# Designing a nanobody against a hemerythrin-like protein

The target is a hemerythrin-like domain-containing protein from a Desulfobulbaceae bacterium.

Target sequence, possibly a single domain: MNTISIHWTPDLAVGITEIDDQHRQLFSLLADFYTNLQKGAGRDVLAKMLEDLMTYAGQHFIAEEAYLKDHPDLAQHRQQHYSFIKQMNQFERDYLLGNISLSVDMVKYVTNWLQGHISDIDKEFFSSMQSKAE

Starting nanobody, numbered sequentially like the target: QVQLQESGGGLVQPGGSLRLSCAASGFIFSAAIMRWYRQAPGEEREFVAFIRGAFGVTNYADSVKGRFTISRDNGKNTLYLQMNSLKPEDTAVYFCVAAQFNQPRSWGQGTQVTVSS

Modelled complex:
């Protein structure tokens, strides 16, 4: 039984419209991927959706890091983005080579990472930046 | 419109090296995932390597890992494939491929690499 909830909620808001919109789009892309995975969508469809998700994630991390360019711990935040991209790169590679099939467990992992990263890391970094500006 | 033009192919002896280039235009190169594929005579196209725009993270097929290096120069809109320790089984047409968000993949015309004595 699959019970994954994949959507952005207001408690994930970091308070920067562009970044919050991008977070919403990431959840939307992931939810679309999950729906197509459950429907048994073809390999080419799922591959394109994963590629689009990862392309958007990369663009989002670059934009987010630009907002945080003056944060003293930016390198730590950037390392978490890099680690996520690296891990997803390995999943995508294995999928392209036919070594794995995409699964609900992979979707659960990505969803939990994204939710945890936003709530525990992004919110703290953006809140810290706003406090310094005051 | 997207344009991808490969170059640098040729005839090389086993153990030799070649560097492929792919000149790109008509899209935001730095945002795209760039890939190399190859196709040997009578075979299907085979994944070789890719490199992301973000962080320049790379991946390689097992058959080329350690011998080939994919790279990109976003200032020149150019994708590269450095191929070392070439083997006869690397003989193929090599294709540059661009993947943009929410767009079909774009394919170059290919460049021939022949590894032979």
């Amino acid at each position: 039984m699959n019970t994954i909830s994949i959507h952005w909620t207001p408690d994930l808001a970091v308070g920067i419209t562009e970044i919050d919109d991008q977070h919403r789009q990431l959840f939307s892309l992931l939810a679309d991927f999950y729906t197509n995975l459950q429907k048994g969508a073809g390999r080419d469809v799922l591959a394109k959706m994963l590629e689009d998700l990862m392309t958007y994630a990369g663009q989002h991390f670059i934009a987010e890091e630009a907002y945080l360019k003056d944060h003293p711990d930016l390198a730590q935040h950037r390392q978490q983005h890099y680690s996520f991209i690296k891990q997803m790169n390995q999943f995508e590679r294995d999928y392209l080579l036919g070594n794995i099939s995409l699964s609900v467990d992979m979707v659960k992992y990505v969803t939990n990472w994204l939710q945890g990263h936003i709530s525990d890391i992004d919110k703290e970094f953006f809140s810290s930046m706003q406090s310094k500006a005051e | 419109q997207v344009q991808l033009q490969e170059s640098g192919g040729g005839l090389v002896q086993p153990g030799g090296s070649l560097r492929l280039s792919c000149a790109a235009s008509g899209f935001i190169f730095s945002a795209a995932i760039m890939r190399w594929y190859r196709q040997a005579p009578g075979e299907e196209r085979e994944f070789v390597a890719f490199i992301r725009g973000a962080f320049g993270v790379t991946n390689y097929a097992d058959s080329v890992k350690g011998r080939f290096t994919i790279s990109r120069d976003n200032g020149k809109n150019t994708l590269y494939l450095q191929m070392n320790s070439l083997k006869p089984e690397d003989t193929a047409v090599y294709f540059c491929v661009a993947a943009q968000f929410n767009q079909p993949r774009s394919w170059g015309q290919g460049t021939q690499v022949t590894v032979s004595s």

All structures and binding changes here are computed predictions, not laboratory measurements.

## 1. A31T, N59H and A99L

Do A31T, N59H and A99L weaken the binder's interaction with the target? Yes, predicted binding falls sharply.

In the starting design, CDR1's A31 grazes target T55 and Q59. CDR2's N59 hydrogen-bonds to the backbone of target N89 and rests against R93, while CDR3's A99 touches target E51. All the replacements are larger, so crowding is plausible, but the variant cannot be placed reliably and no single substitution can be blamed. The starting design remains the incumbent.

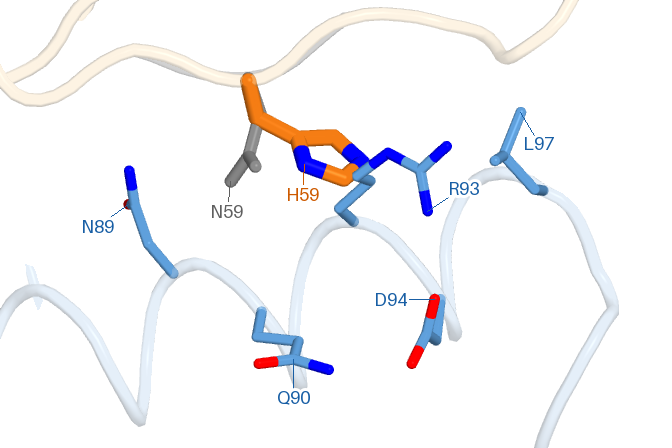
N59H laid onto the starting pose near target N89, Q90 and R93, with the old side chain gray, the new one orange and target residues blue. Here and below, any dashes link polar atoms that lie close in one sampled model; the discussion ignores those that don't recur across predictions.

## 2. R52K and F55L

Consider R52K and F55L, both in CDR2. Do they raise, lower or preserve binding? They lower it greatly in the prediction.

Binder R52 lies against target M54, hydrogen-bonds to N89 and forms a salt bridge with E92. Binder F55 nestles among target E65, R78, H81, Y82 and I85. Lysine keeps the charge but offers fewer hydrogen-bonding options, and leucine lacks the broad aromatic face. Either could matter, though no dependable pose emerges to show which. Neither is kept.

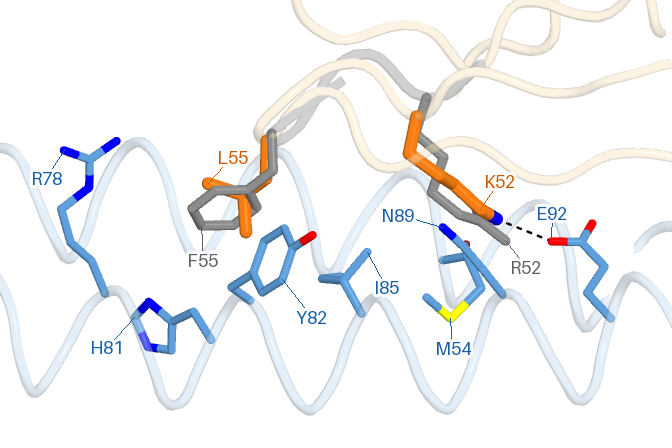
R52K and F55L with target M54, H81, Y82, I85, N89 and E92.

## 3. T58N and P104D

Are T58N and P104D bad news for binding? No, the prediction is essentially neutral.

In CDR2, T58 only brushes target N89, whereas N58 hydrogen-bonds to it through the binder's backbone. The neighboring bond from binder N59 to that residue disappears, so this may be an even trade. In CDR3, P104 skims target K48, and D104 finds no lasting partner despite the complementary charge. The incumbent stays.

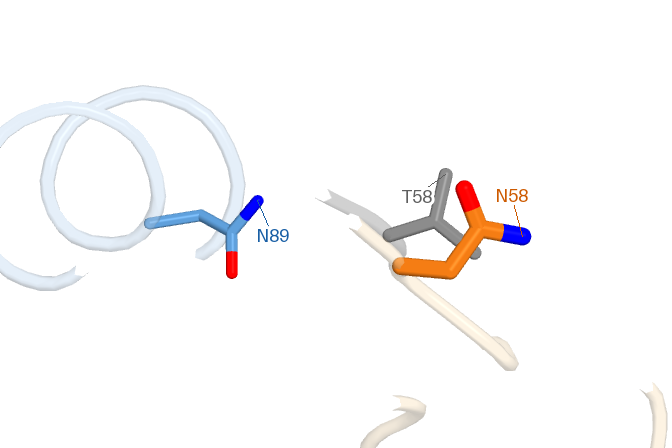
T58N beside target N89.

## 4. V57H, N59D and Q100W

If we introduce V57H, N59D and Q100W, should we expect the binder to improve? No, expect a decline.

Binder V57 sits against target Y82, I85 and N89, a partly hydrophobic surface that may suit histidine less well. Aspartate at binder position 59 loses the amide that can donate a hydrogen bond to target N89's backbone. Binder Q100 bonds to target K48 through its own backbone, which tryptophan could also do if its ring fits. Without a trustworthy pose these remain guesses, and all three substitutions are dropped.

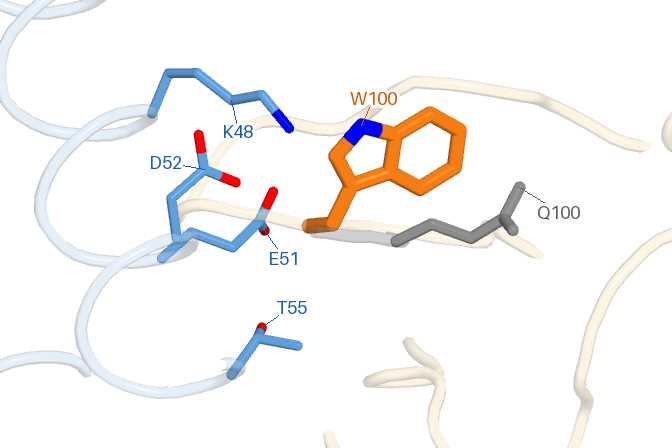
Q100W laid onto the incumbent's pose near target K48, E51, D52 and T55.

## 5. G53P

Is the G53P design an improvement or a regression over the incumbent? Neither; its predicted binding is on par.

Neither glycine nor proline at this CDR2 position makes steady contact with the target, though framework F47 loses touch with target L97. Proline restricts the backbone, and the loop appears to tolerate that in this pose. The incumbent keeps its glycine.

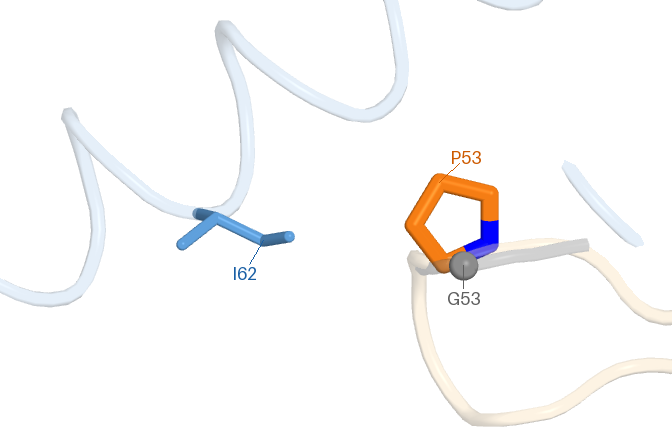
G53P near target I62.

## 6. A54N and N102K

After A54N and N102K, does the binder hold the target more or less tightly? More tightly, according to the prediction.

The contacts hardly explain it. CDR2's position 54 touches target G58 as either alanine or asparagine, and CDR3's position 102 keeps its backbone hydrogen bond to target D52. A positive charge near that aspartate might help, although no salt bridge appears. This design becomes the incumbent, carrying both substitutions.

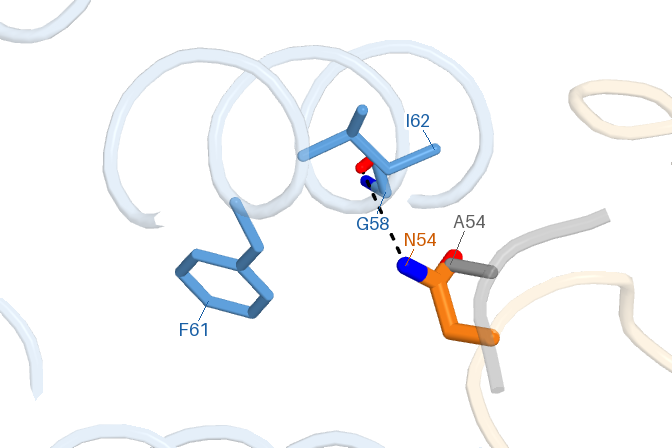
A54N beside target G58, F61 and I62.

## 7. N54A

Does the reversal N54A weaken the interaction? No, predicted binding is essentially unaffected.

The restored alanine still touches target G58 and also meets I62, while binder F55 picks up target E65 and binder V57 picks up target K86. Because this design differs from the start only by N102K, the lysine probably supplied most of the previous gain. The incumbent retains N54 and K102.

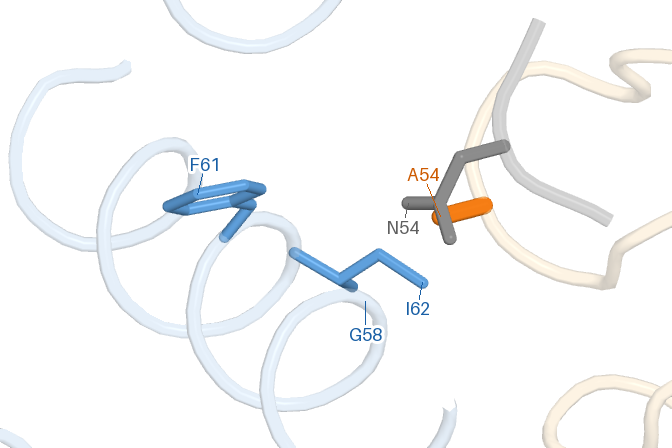
N54A beside target G58, F61 and I62.

## 8. R35K

Consider R35K in CDR1. Does it raise, lower or preserve binding? It raises predicted binding substantially.

Binder R35 forms salt bridges with target E51 and E92, while lysine keeps only the E51 bridge. Binder V57 gains contact with target K86, but binder F50 leaves target N89, and binder Q100 loses its backbone bond to target K48.

These changes do not readily explain so large a gain. One possibility is that binder R35 and R52 compete for space around target E92, and the slimmer lysine eases the competition. K35 joins the incumbent.

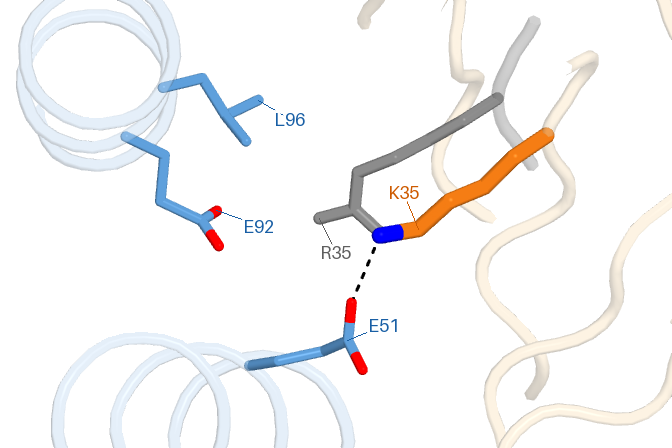
R35K with target E51, E92 and L96.

## 9. S30E, K35R and R52L

Are S30E, K35R and R52L bad news for binding? No, good news: predicted binding rises.

The pose shifts. Binder L52 gives up arginine's hydrogen bond to target N89 and salt bridge with E92, settling against M54, G58 and I85, a nonpolar patch well suited to leucine. Binder I33 and F50 also meet target M54, while binder N54 leaves target G58. The restored R35 bridges target E51 and E92 again, perhaps more comfortably with R52 gone. In CDR1, S30 grazed target I62, and E30 has no steady partner.

Better hydrophobic packing is a reasonable explanation, but no substitution is isolated. All three carry forward in the new incumbent.

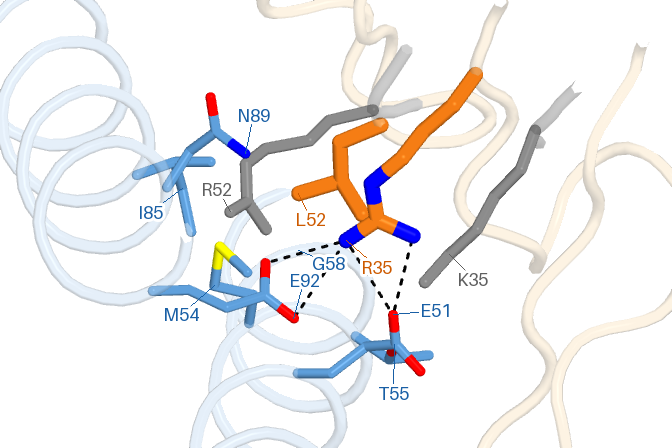
R52L and K35R with target E51, M54, G58, I85, N89 and E92.

## 10. G53P and A99K

If we introduce G53P and A99K, should we expect an improvement? No, expect a steep decline.

Binder G53 has no regular target contact, and binder A99 sits against target E51. Lysine might complement that acid, but it needs far more room than alanine, and proline constrains a loop that now meets the target differently. No convincing pose is found, so this pair alone cannot separate the causes. The incumbent stands.

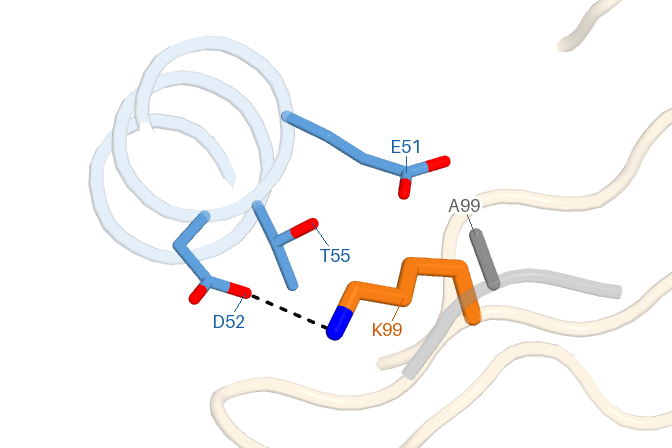
A99K near target E51, D52 and T55.

## 11. G53P

Is G53P alone an improvement or a regression over the present incumbent? A large predicted regression.

Position 53 still stays clear of the target, but its neighbors suffer. Binder F50 loses target M54 and I85, and binder F55 loses target G58. A new hydrogen bond from binder N59 to target R93 apparently cannot compensate.

The same substitution was neutral in design 5, which suggests that the shifted pose, with L52 next door, needs a backbone shape that proline disfavors. Glycine stays.

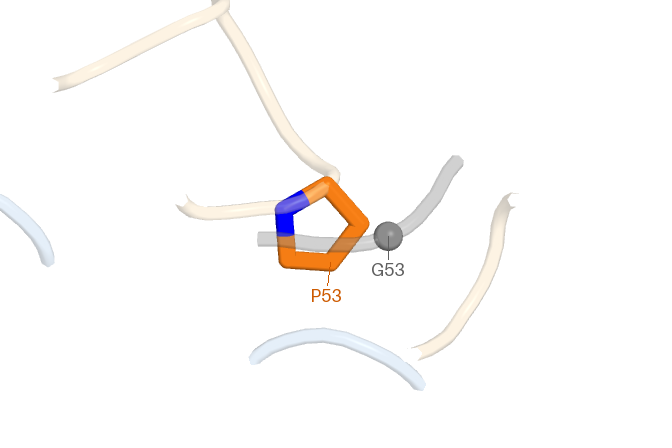
G53P, with no target residue close enough to be drawn.

## 12. G53P and R105D

After G53P and R105D, does the binder hold the target more or less tightly? Less tightly, the prediction suggests.

CDR3's R105 forms salt bridges with target E51 and E92. Aspartate trades them for a bridge with target K48 and sits near the like charge of E51. Binder P53 again makes no steady contact, and binder F50 moves from target M54 and I85 to E92 and L96.

The decline is milder than with G53P alone, so the charge reversal cannot simply be blamed and may even offset some damage. Neither substitution is adopted.

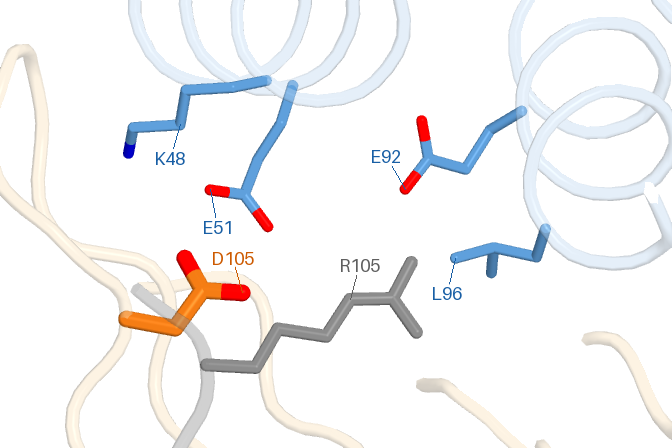
R105D with target K48, E51, E92 and L96.

## 13. A99K

Does A99K by itself weaken the interaction? Yes, predicted binding drops steeply.

The lysine keeps alanine's contact with target E51 and adds a salt bridge with D52. However, binder Q100 and Q103 lose their backbone hydrogen bonds to target K48, and binder L52 separates from target M54. The long side chain probably pushes CDR3 out of position, costing more than the bridge returns. The incumbent keeps alanine.

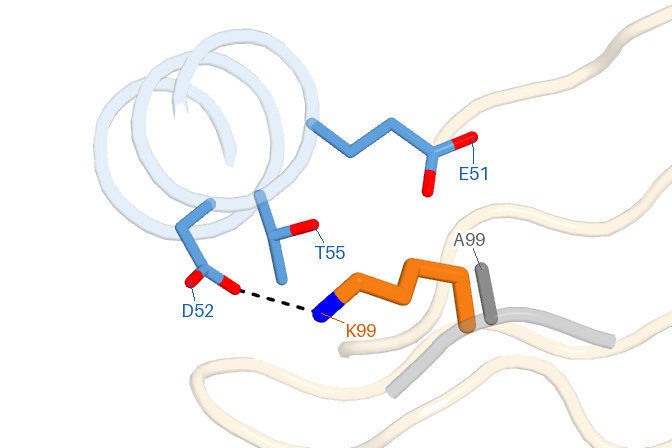
A99K beside target E51, D52 and T55.

## 14. I33Y, F55L and T58Q

Consider I33Y, F55L and T58Q. Do they raise, lower or preserve binding? They lower predicted binding by a wide margin.

Binder F55 spans target G58, F61, I62, H81, Y82 and I85, but leucine retains only F61. Binder Q58 loses threonine's backbone bond to target K86. In CDR1, Y33 still touches target M54, while binder F50 and L52 lose it, perhaps displaced by the ring.

F55L also featured in design 2, making it a suspect, though it is never tested alone. The incumbent is unchanged.

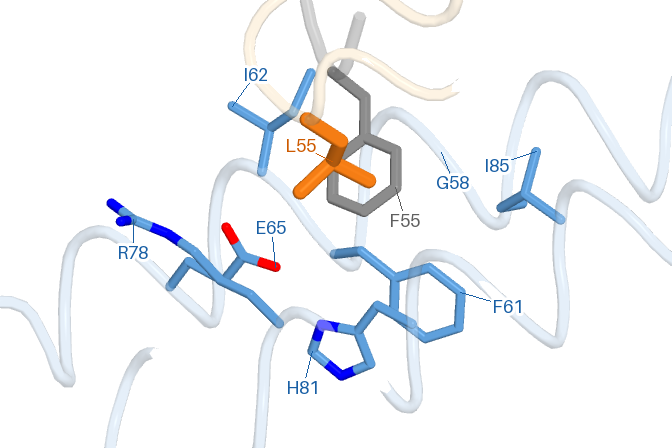
F55L among target G58, F61, I62, H81 and I85.

## 15. L52Q, N59D and F101W

Are L52Q, N59D and F101W bad news for binding? Yes, predicted binding suffers badly.

Binder Q52 hydrogen-bonds to the backbone of target M54 and still touches I85, but loses leucine's packing against M54 and G58. Binder D59 keeps a hydrogen bond to target N89 and adds a salt bridge with R93. In CDR3, F101 lies against target L29, D52, T55 and Y56; tryptophan loses L29 and meets T55 through a backbone bond. Binder F55 also loses target G58, I62 and I85.

The added polar bonds seem a poor exchange for nonpolar packing, although the individual effects are unresolved. None of the substitutions is kept.

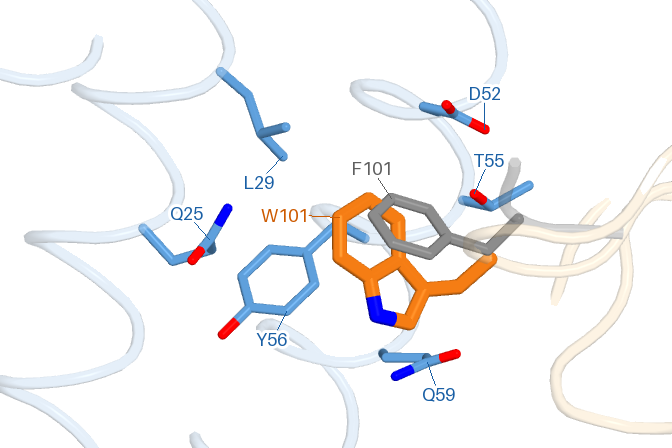
F101W with target L29, D52, T55 and Y56.

## The resulting design

Design 9 is the best overall, with a confidently modelled interface and much better predicted binding than the start. It carries S30E, R52L, A54N and N102K.

Final sequence: QVQLQESGGGLVQPGGSLRLSCAASGFIFEAAIMRWYRQAPGEEREFVAFILGNFGVTNYADSVKGRFTISRDNGKNTLYLQMNSLKPEDTAVYFCVAAQFKQPRSWGQGTQVTVSS

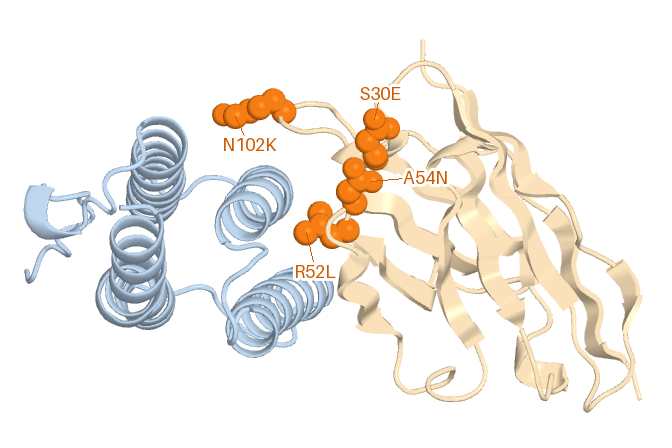
The final complex, with the target pale blue, the binder pale orange and side chains that differ from the start shown as orange spheres.

## What does this target want from a binder?

The predictions favor nonpolar coverage of the target's helices. Binder I33, F50 and L52 gather around target M54, while V57 meets target Y82 and I85. Phenylalanine suits binder position 55, between target F61 and Y82, and position 101, against target L29 and Y56, although replacements for these residues were tested only in combination.

Positive side chains complement the target's acids. Binder R35 and R105 pair with target E51 and E92, and lysine appears helpful at binder position 102, near target D52. Position 35 depends on context: lysine is favored alongside R52, while the best design pairs arginine with L52.

The models also favor a small residue at binder position 99, which seems to preserve CDR3's backbone bonds to target K48, and glycine over proline at position 53 in the final pose. They argue against adding a salt bridge or hydrogen bond at the expense of the surrounding fit.